# Side-chain swaps in a nanobody against a LysR-type protein

The target was an HTH lysR-type domain-containing protein from an unclassified Cupriavidus.

Target sequence: MKLISLHALVLFVEHGDIISAAKAANLQPSRIRYQLRLLEDNLCAPLIKKYRGKCLPTPLGREIYGKAVRTLAMWGAILEDSRRGNSTPTGQSADLLPGEVFGDSAE

Starting nanobody, numbered sequentially along its chain: QVQLQESGGGLVQPGGSLRLSCAASGSISWLIGVGWYRQPPGKQREWVATIYIGGRIKYADSVKGRFAISRDNAKNTVYLQMNDLKPEDTAVYYCNAQSYDSRSWGQGTQVTVSS

Structure prediction before any mutation:
């Protein structure tokens, strides 16, 4: 299971359908469908259902959506925190030594 | 890959306010976080604020209560409202966008707080 699969679920729930989710992500709808299927396979449970031609989240899909949002936000925080501390990039990075406020180096 | 352009910097007196904007060239709804960093003159770049997917917001202690981050997904723009500005807030301010596997930086905008 990969973070992109969780993000695909978040986009699906927030946009209401796979086509709109794909448009928001600038991806093909088949990419979103594939990521949702991978997530369902890993969980051994359906996260989406069809009703009158519309795709809707299942009760489990809504529960996982809430957890996916929190997981992705915490991953972002981990990435920010990992730029602090003693792992100063030695190339052209401006990441800083311990005691310095965390920053990301982009050049 | 998202390209970022900051704007809204300038010269302001202590106690004043500025609003910085970070305009993205693509959709920001695929981003897990958008934030602001700053580099004071002669000092190391430091984190200021981040707004994450789902709307969770974090601030550095030095700016809590004075700065407010927000976003407008329809305009693909993130804002940093800076109030009660102090000389210590003088820095180049950078916008940073994070996805699950990459990040992008803007070129920076200068903010100078002096009497």
């Amino acid at each position: 299971m990969k973070l992109i699969s969780l993000h695909a679920l978040v986009l699906f729930v927030e946009h209401g359908d796979i086509i709109s989710a794909a448009k928001a992500a600038n991806l093909q709808p088949s990419r979103i469908r594939y990521q949702l299927r991978l997530l369902e396979d890993n969980l051994c449970a359906p996260l989406i259902k069809k009703y009158r031609g519309k795709c809707l989240p299942t009760p489990l899909g809504r529960e996982i959506y809430g957890k996916a949002v929190r997981t992705l936000a915490m991953w972002g925080a981990i990435l920010e925190d990992s730029r602090r501390g003693n792992s100063t990039p030695t190339g052209q990075s401006a990441d800083l030594l311990p005691g310095e406020v965390f920053g990301d180096s982009a050049e | 890959q998202v390209q970022l352009q900051e704007s809204g910097g300038g010269l302001v007196q202590p106690g004043g306010s500025l609003r910085l904007s970070c305009a993205a060239s693509g959709s920001i709804s695929w981003l897990i976080g958008v934030g602001w960093y700053r580099q004071p003159p002669g000092k190391q770049r430091e984190w200021v604020a981040t707004i994450y997917i789902g709307g969770r917001i974090k601030y550095a202690d030095s700016v809590k209560g004075r700065f407010a981050i927000s976003r407008d997904n329809a305009k693909n723009t993130v804002y940093l409202q800076m109030n009660d500005l102090k000389p210590e807030d003088t820095a180049v301010y950078y916008c940073n966008a994070q996805s699950y596997d990459s990040r992008s930086w803007g070129q920076g905008t200068q903010v100078t707080v002096s009497s």

Every structure and effect reported here was computed, not measured.

## Step 1: Y52R

The binder's Tyr52, in CDR2, lay against target Ala73, Gly76 and Ala77 and hydrogen-bonded to Glu80. Swapping it for arginine hurt predicted binding, and the variant could not be placed reliably. Arginine could in principle pair with Glu80, but probably covered the small helix residues less well than a flat ring.

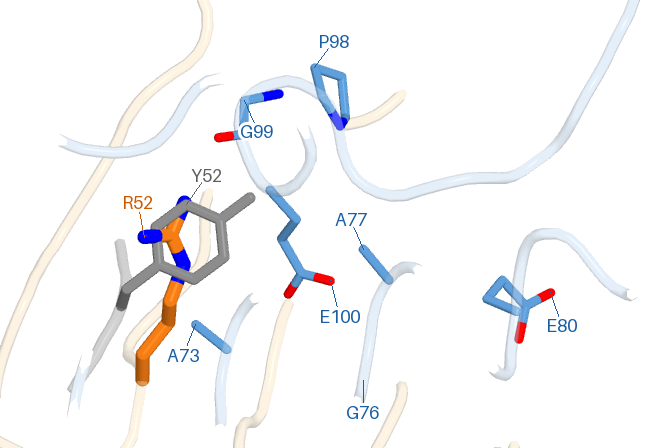
Y52R near target Ala73, Gly76, Ala77 and Glu80, with the old side chain gray, the new one orange and target residues blue. The close-ups each come from a single predicted structure, whose polar contacts are dashed; some don't hold up in repeat predictions, and the text doesn't count them.

## Step 2: L31I

Leu31, in the binder's CDR1, only grazed target His7. The L31I mutant was predicted to bind far more avidly, and it became the baseline.

The binder shifted, and the backbone of Ile31 hydrogen-bonded to His7. Binder Gly26, Ser29 and Trp30 gained contacts with target Asn26, Leu27 and Ala8, respectively, while links to target Ala24 and Ala25 were lost, as was binder Trp47's hydrogen bond to Glu80. Since the new bond used the backbone, isoleucine's branching near the main chain may have helped by reshaping the loop.

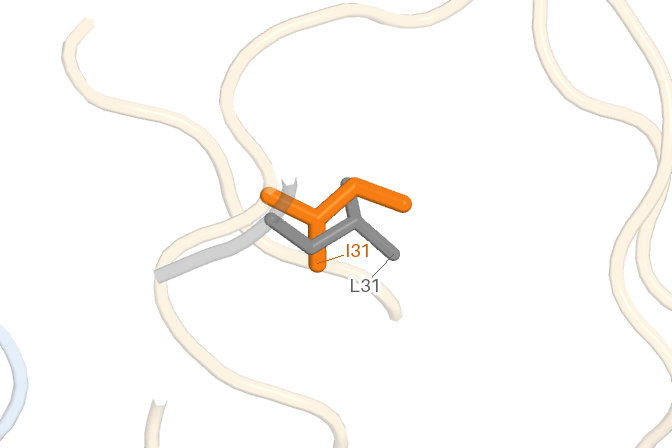
L31I, with the old binder laid onto the new pose and no target residue close enough to be drawn.

## Step 3: Y52V

In the new baseline, binder Tyr52 kept its hydrogen bond to target Glu80 and also reached Phe102. With valine swapped in, the nanobody was expected to bind much less strongly. No trustworthy pose emerged. Valine was presumably too short to cover the helix, and it had no hydroxyl for Glu80.

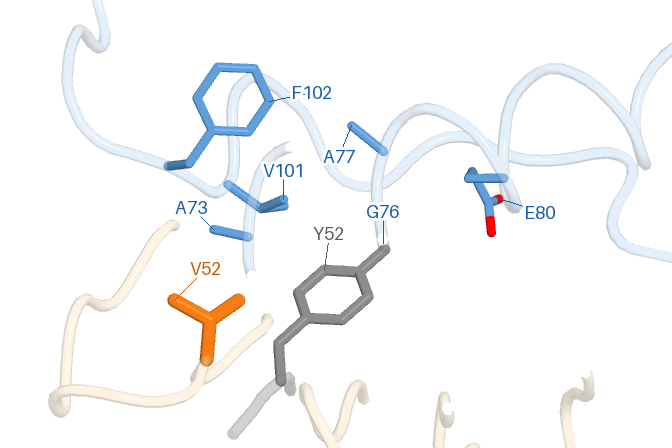
Y52V beside target Ala73, Gly76, Ala77, Glu80 and Phe102.

## Step 4: Y52K

Lysine was next to replace the binder tyrosine spanning target Ala73 to Glu80. The predicted effect was strongly unfavorable, and the binding mode was uncertain. As with arginine, a flexible positive chain seemed a poor substitute for the ring and its hydroxyl.

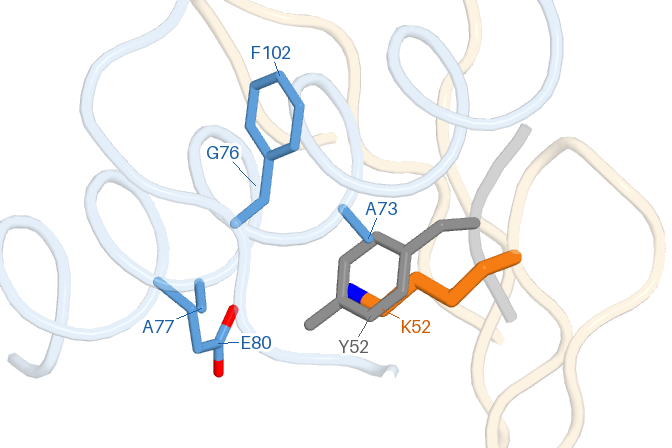
Y52K beside target Ala73, Gly76, Ala77, Glu80 and Phe102.

## Step 5: I32L+Y52F+Y100V

This step changed binder Tyr52, the partner of target Glu80, along with two other residues. The binder's Ile32, in CDR1, rested against target Leu72, Trp75 and Gly76. Its Tyr100, in CDR3, contacted target Leu3, Ile4, His7 and Trp75, hydrogen-bonding to His7 and, through its own backbone, to Arg83.

Together the swaps badly hurt predicted binding and left no dependable pose. Both tyrosine hydroxyls were gone, but no single swap could be blamed.

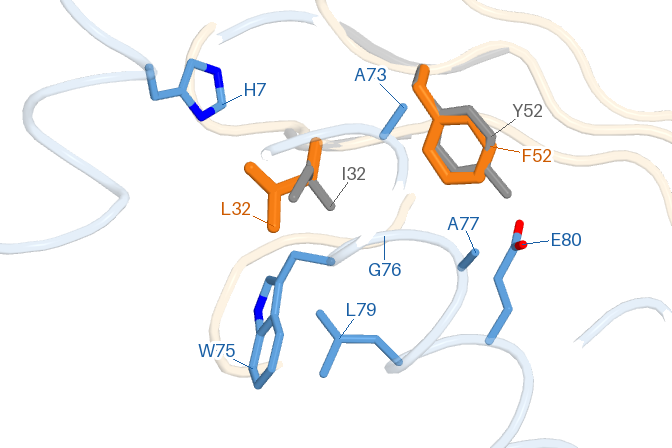
Y52F and I32L, laid onto the earlier pose, near target His7, Trp75, Gly76 and Glu80.

## Step 6: Y100K

Here only binder Tyr100 changed, from its place among target Leu3, Ile4, His7 and Trp75. The Y100K mutant was predicted to bind far less avidly than the baseline.

Lysine touched Leu3 and made a backbone hydrogen bond to Trp75, but missed Ile4 and His7. The binder moved, regaining Trp47's bond to target Glu80 but losing others, including Gly54's to target Glu14. A charged chain probably suited this largely nonpolar patch poorly.

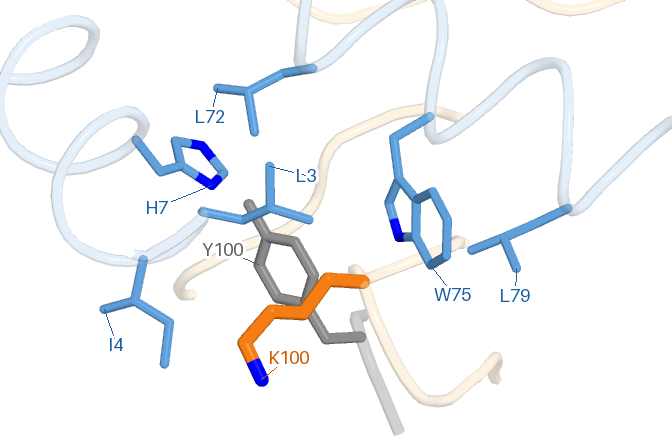
Y100K among target Leu3, Ile4, His7 and Trp75.

## Step 7: I53R

The binder's Ile53, in CDR2, nestled against target His7, Val10 and Leu72. Given arginine there, the nanobody was expected to bind much less strongly. Its placement was unreliable, plausibly because a long, charged residue did not fit a tight, mostly hydrophobic site.

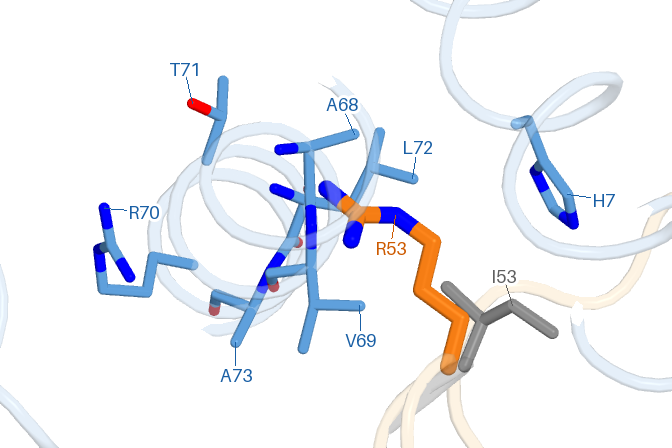
I53R, laid onto the earlier pose, near target His7, Val69 and Leu72.

## Step 8: Y100F

This swap kept the ring of binder Tyr100 and removed only its hydroxyl, the likely partner of target His7. The computed effect was strongly unfavorable, with no credible pose. Taken with the lysine result, this suggested that the site needed both the ring and its hydrogen bond.

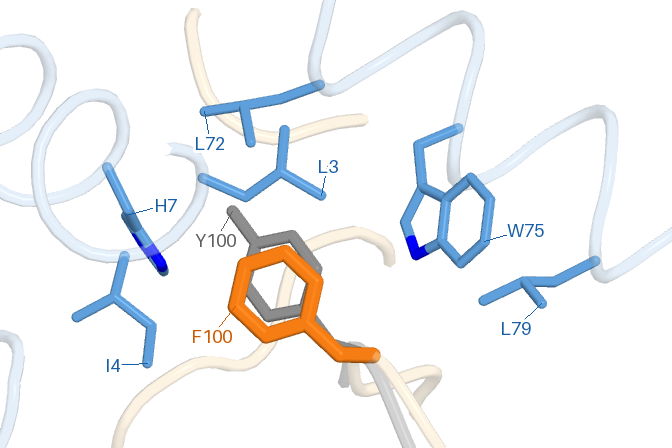
Y100F among target Leu3, Ile4, His7 and Trp75.

## Step 9: I53V

Valine shortened binder Ile53, the neighbor of target His7, Val10 and Leu72, by one carbon. The swap helped predicted binding and joined L31I in the baseline.

Val53 kept His7 and Leu72 and exchanged Val10 for Leu11, while binder Ser29 gained a hydrogen bond to the backbone of target Ala25. A smaller nonpolar residue may have let the loop sit more comfortably.

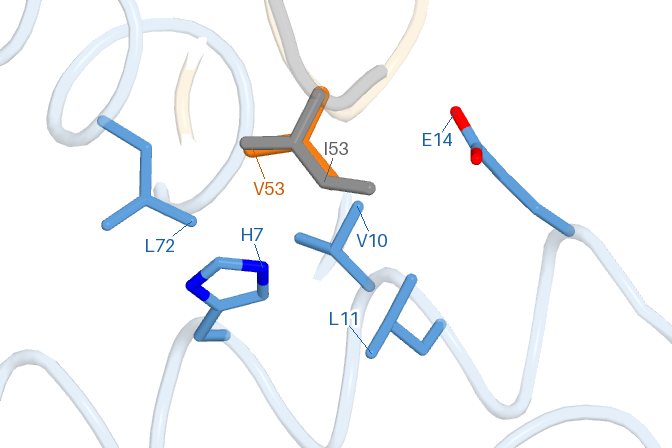
I53V near target His7, Val10, Leu11 and Leu72.

## Step 10: T50A

Binder Thr50, in CDR2, touched target Glu80 and hydrogen-bonded to it. The T50A mutant was predicted to bind far less avidly and could not be positioned with confidence. Losing the hydroxyl probably deprived the carboxylate of an important partner.

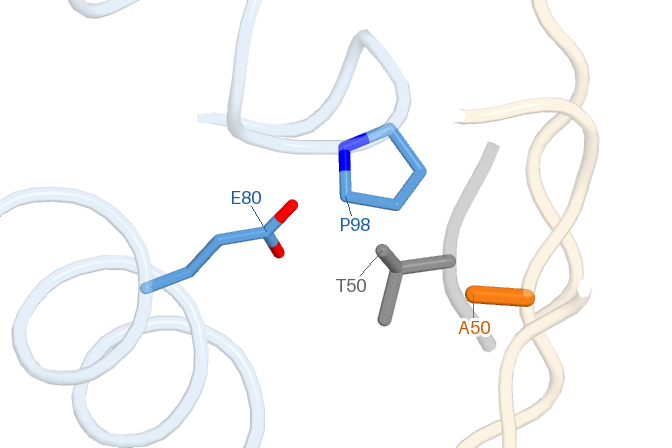
T50A beside target Glu80 and Pro98.

## Step 11: G54L+R56K+R103K

In the binder's CDR2, Gly54 skimmed target Val10, Glu14, Tyr65 and Val69, and Arg56 lay along Val69, Arg70 and Ala73. Binder Arg103, in CDR3, contacted target Arg83 and hydrogen-bonded to its backbone.

With all three swapped, the nanobody was expected to bind much less strongly, and its pose was unresolved. The lysines preserved charge, so crowding by leucine was a plausible cause, though it was not isolated.

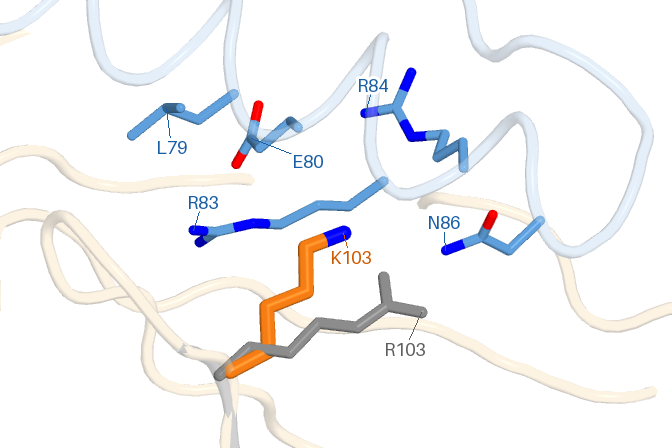
R103K, laid onto the earlier pose, near target Glu80, Arg83 and Arg84.

## Step 12: I32W

The binder's Ile32 now sat against target Trp75 and Gly76. The predicted effect of tryptophan there was strongly unfavorable, and no reliable complex was found. The double ring was probably too bulky for such a close approach to the helix.

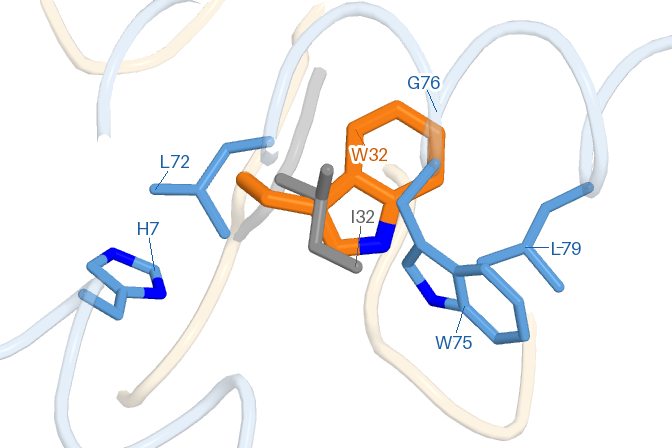
I32W near target Leu72, Trp75, Gly76 and Leu79.

## Step 13: G54N

This step changed only binder Gly54, which brushed target Val10, Glu14, Tyr65 and Val69. Asparagine severely hurt predicted binding and left the pose in doubt. There may have been no room for a side chain, or the loop may have needed glycine's backbone freedom.

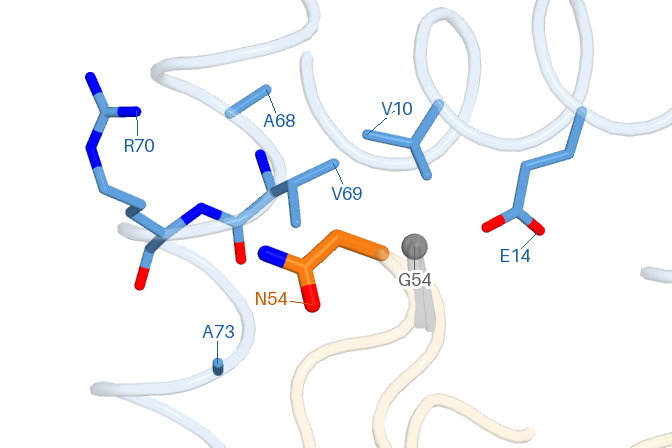
G54N, laid onto the earlier pose, near target Val10, Glu14 and Val69.

## Step 14: S27Q+K58R+R103E

Binder Ser27, in CDR1, made a backbone hydrogen bond to target Asn26. Binder Lys58, in CDR2, lightly touched target Ala77, Ser93 and Ala94, and binder Arg103 leaned on target Arg83. The triple mutant was predicted to bind more avidly, and all three swaps entered the baseline.

In a shifted pose, Arg58 formed a salt bridge with target Glu80 and contacted Ala77 and Leu96. Glu103 formed a salt bridge with target Arg84, while Gln27 only grazed Asn26. Binder Arg56 also bonded to the backbone of target Leu96, and binder Trp105 met Arg84. Better charge matching was a likely explanation, although the swaps' shares could not be separated.

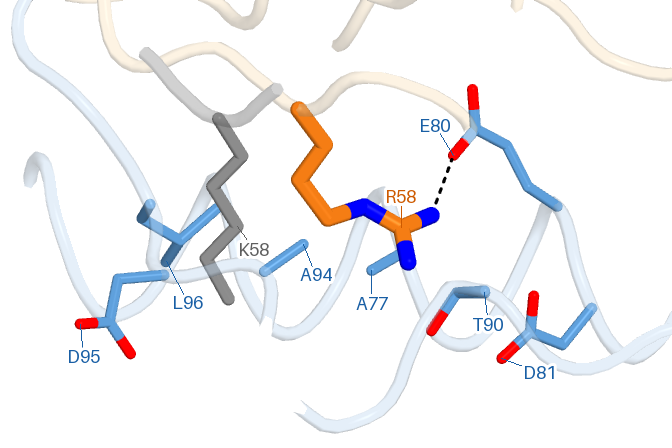
K58R near target Ala77, Glu80, Asp81 and Leu96.

## Step 15: T50V+V53L+R56E

Binder Thr50 bonded to target Glu80, and binder Val53 touched His7 and Leu72. Binder Arg56 contacted target Val69, Ala73 and Leu96, close to the like charge of Arg70. With these three replaced, the nanobody was expected to bind less strongly.

The pose moved. Val50 made only faint contact with Glu80, and Leu53 left Leu72 for Val10 and Leu11. Glu56 touched Arg70 but lost Leu96, and binder Tyr52 lost target Ala77. The missing threonine hydroxyl echoed T50A, though any of the swaps could have contributed.

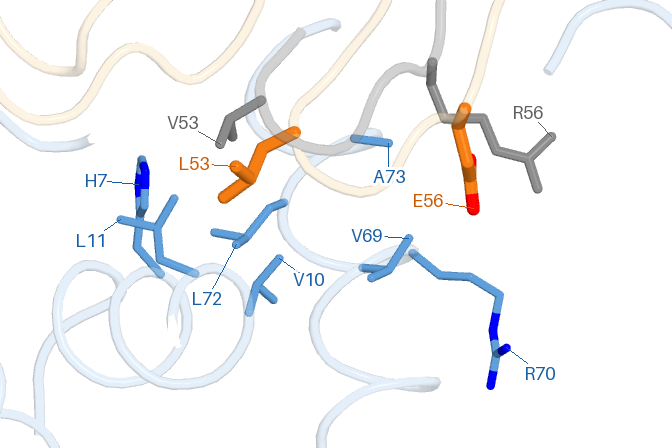
R56E and V53L near target His7, Val10, Leu11, Val69 and Arg70.

## Step 16: Q27R+G54Q+S99L

Binder Gln27 and Gly54 had only glancing contacts, the first with target Asn26 and the second around Val10 and Val69. The backbone of binder Ser99, in CDR3, hydrogen-bonded to target Arg83.

The combined predicted effect was strongly unfavorable, with no convincing pose. Replacing Gly54 was a reasonable suspect, given G54N, but the other swaps were not tested alone.

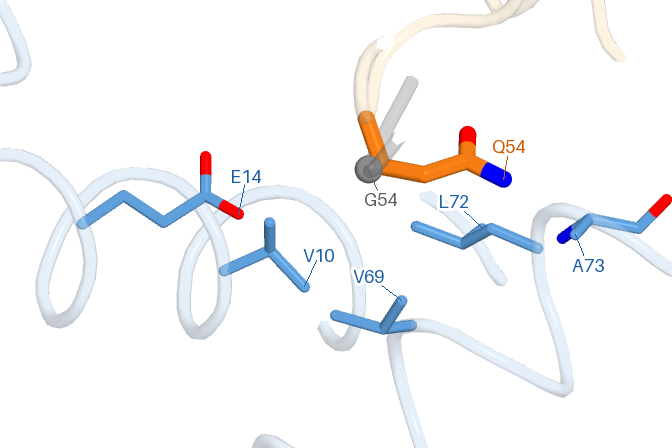
G54Q near target Val10, Glu14, Val69 and Leu72.

## Step 17: Y52D

Binder Tyr52 still covered target Ala73, Gly76 and Ala77, bonded to Glu80, and now touched Leu96. Aspartate greatly hurt predicted binding.

Asp52 retained only Ala73. As the binder shifted, its Ser29 made new bonds to target His7 and Ala24, but Ile31's bond to His7 and Trp30's contact with Ala8 disappeared. The short acid probably left the helix uncovered and repelled Glu80.

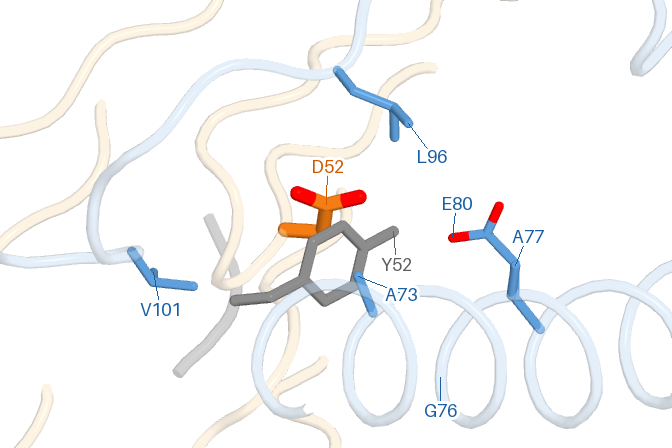
Y52D beside target Ala73, Gly76, Ala77, Glu80 and Leu96.

## The resulting design: S27Q+L31I+I53V+K58R+R103E

The best design was the baseline from step 14. It had a confidently modelled interface and was predicted to bind far better than the starting nanobody.

Final sequence: QVQLQESGGGLVQPGGSLRLSCAASGQISWIIGVGWYRQPPGKQREWVATIYVGGRIRYADSVKGRFAISRDNAKNTVYLQMNDLKPEDTAVYYCNAQSYDSESWGQGTQVTVSS

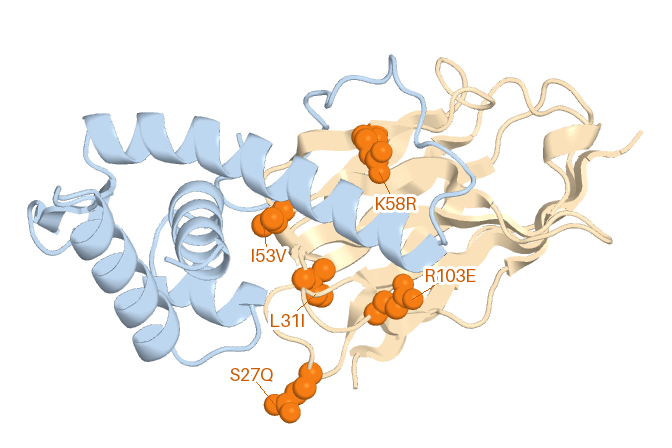
The final complex, with the target pale blue, the binder pale orange and side chains differing from the start as orange spheres.

## What the target wanted

The predictions favored tyrosine at binder position 52, lying over target Ala73, Gly76 and Ala77 and bonding to Glu80. They also favored tyrosine at 100, covering target Leu3, Ile4 and Trp75 and bonding to His7. Around these, they preferred threonine's hydroxyl at binder position 50, compact branched residues at 31, 32 and 53, and glycine at 54.

Binder Arg58 facing target Glu80 and binder Glu103 facing target Arg84 were favored as part of a group. Binder Trp30 lay against target Ile4, His7, Ala8 and Leu11, and CDR2 and framework residues engaged the target's loop from Leu96 to Phe102, though neither contribution was tested directly.

The predictions argued against replacing either tyrosine, removing the hydroxyl at binder position 50, adding bulk at 32, placing a long charged residue at 53, or putting a side chain at 54.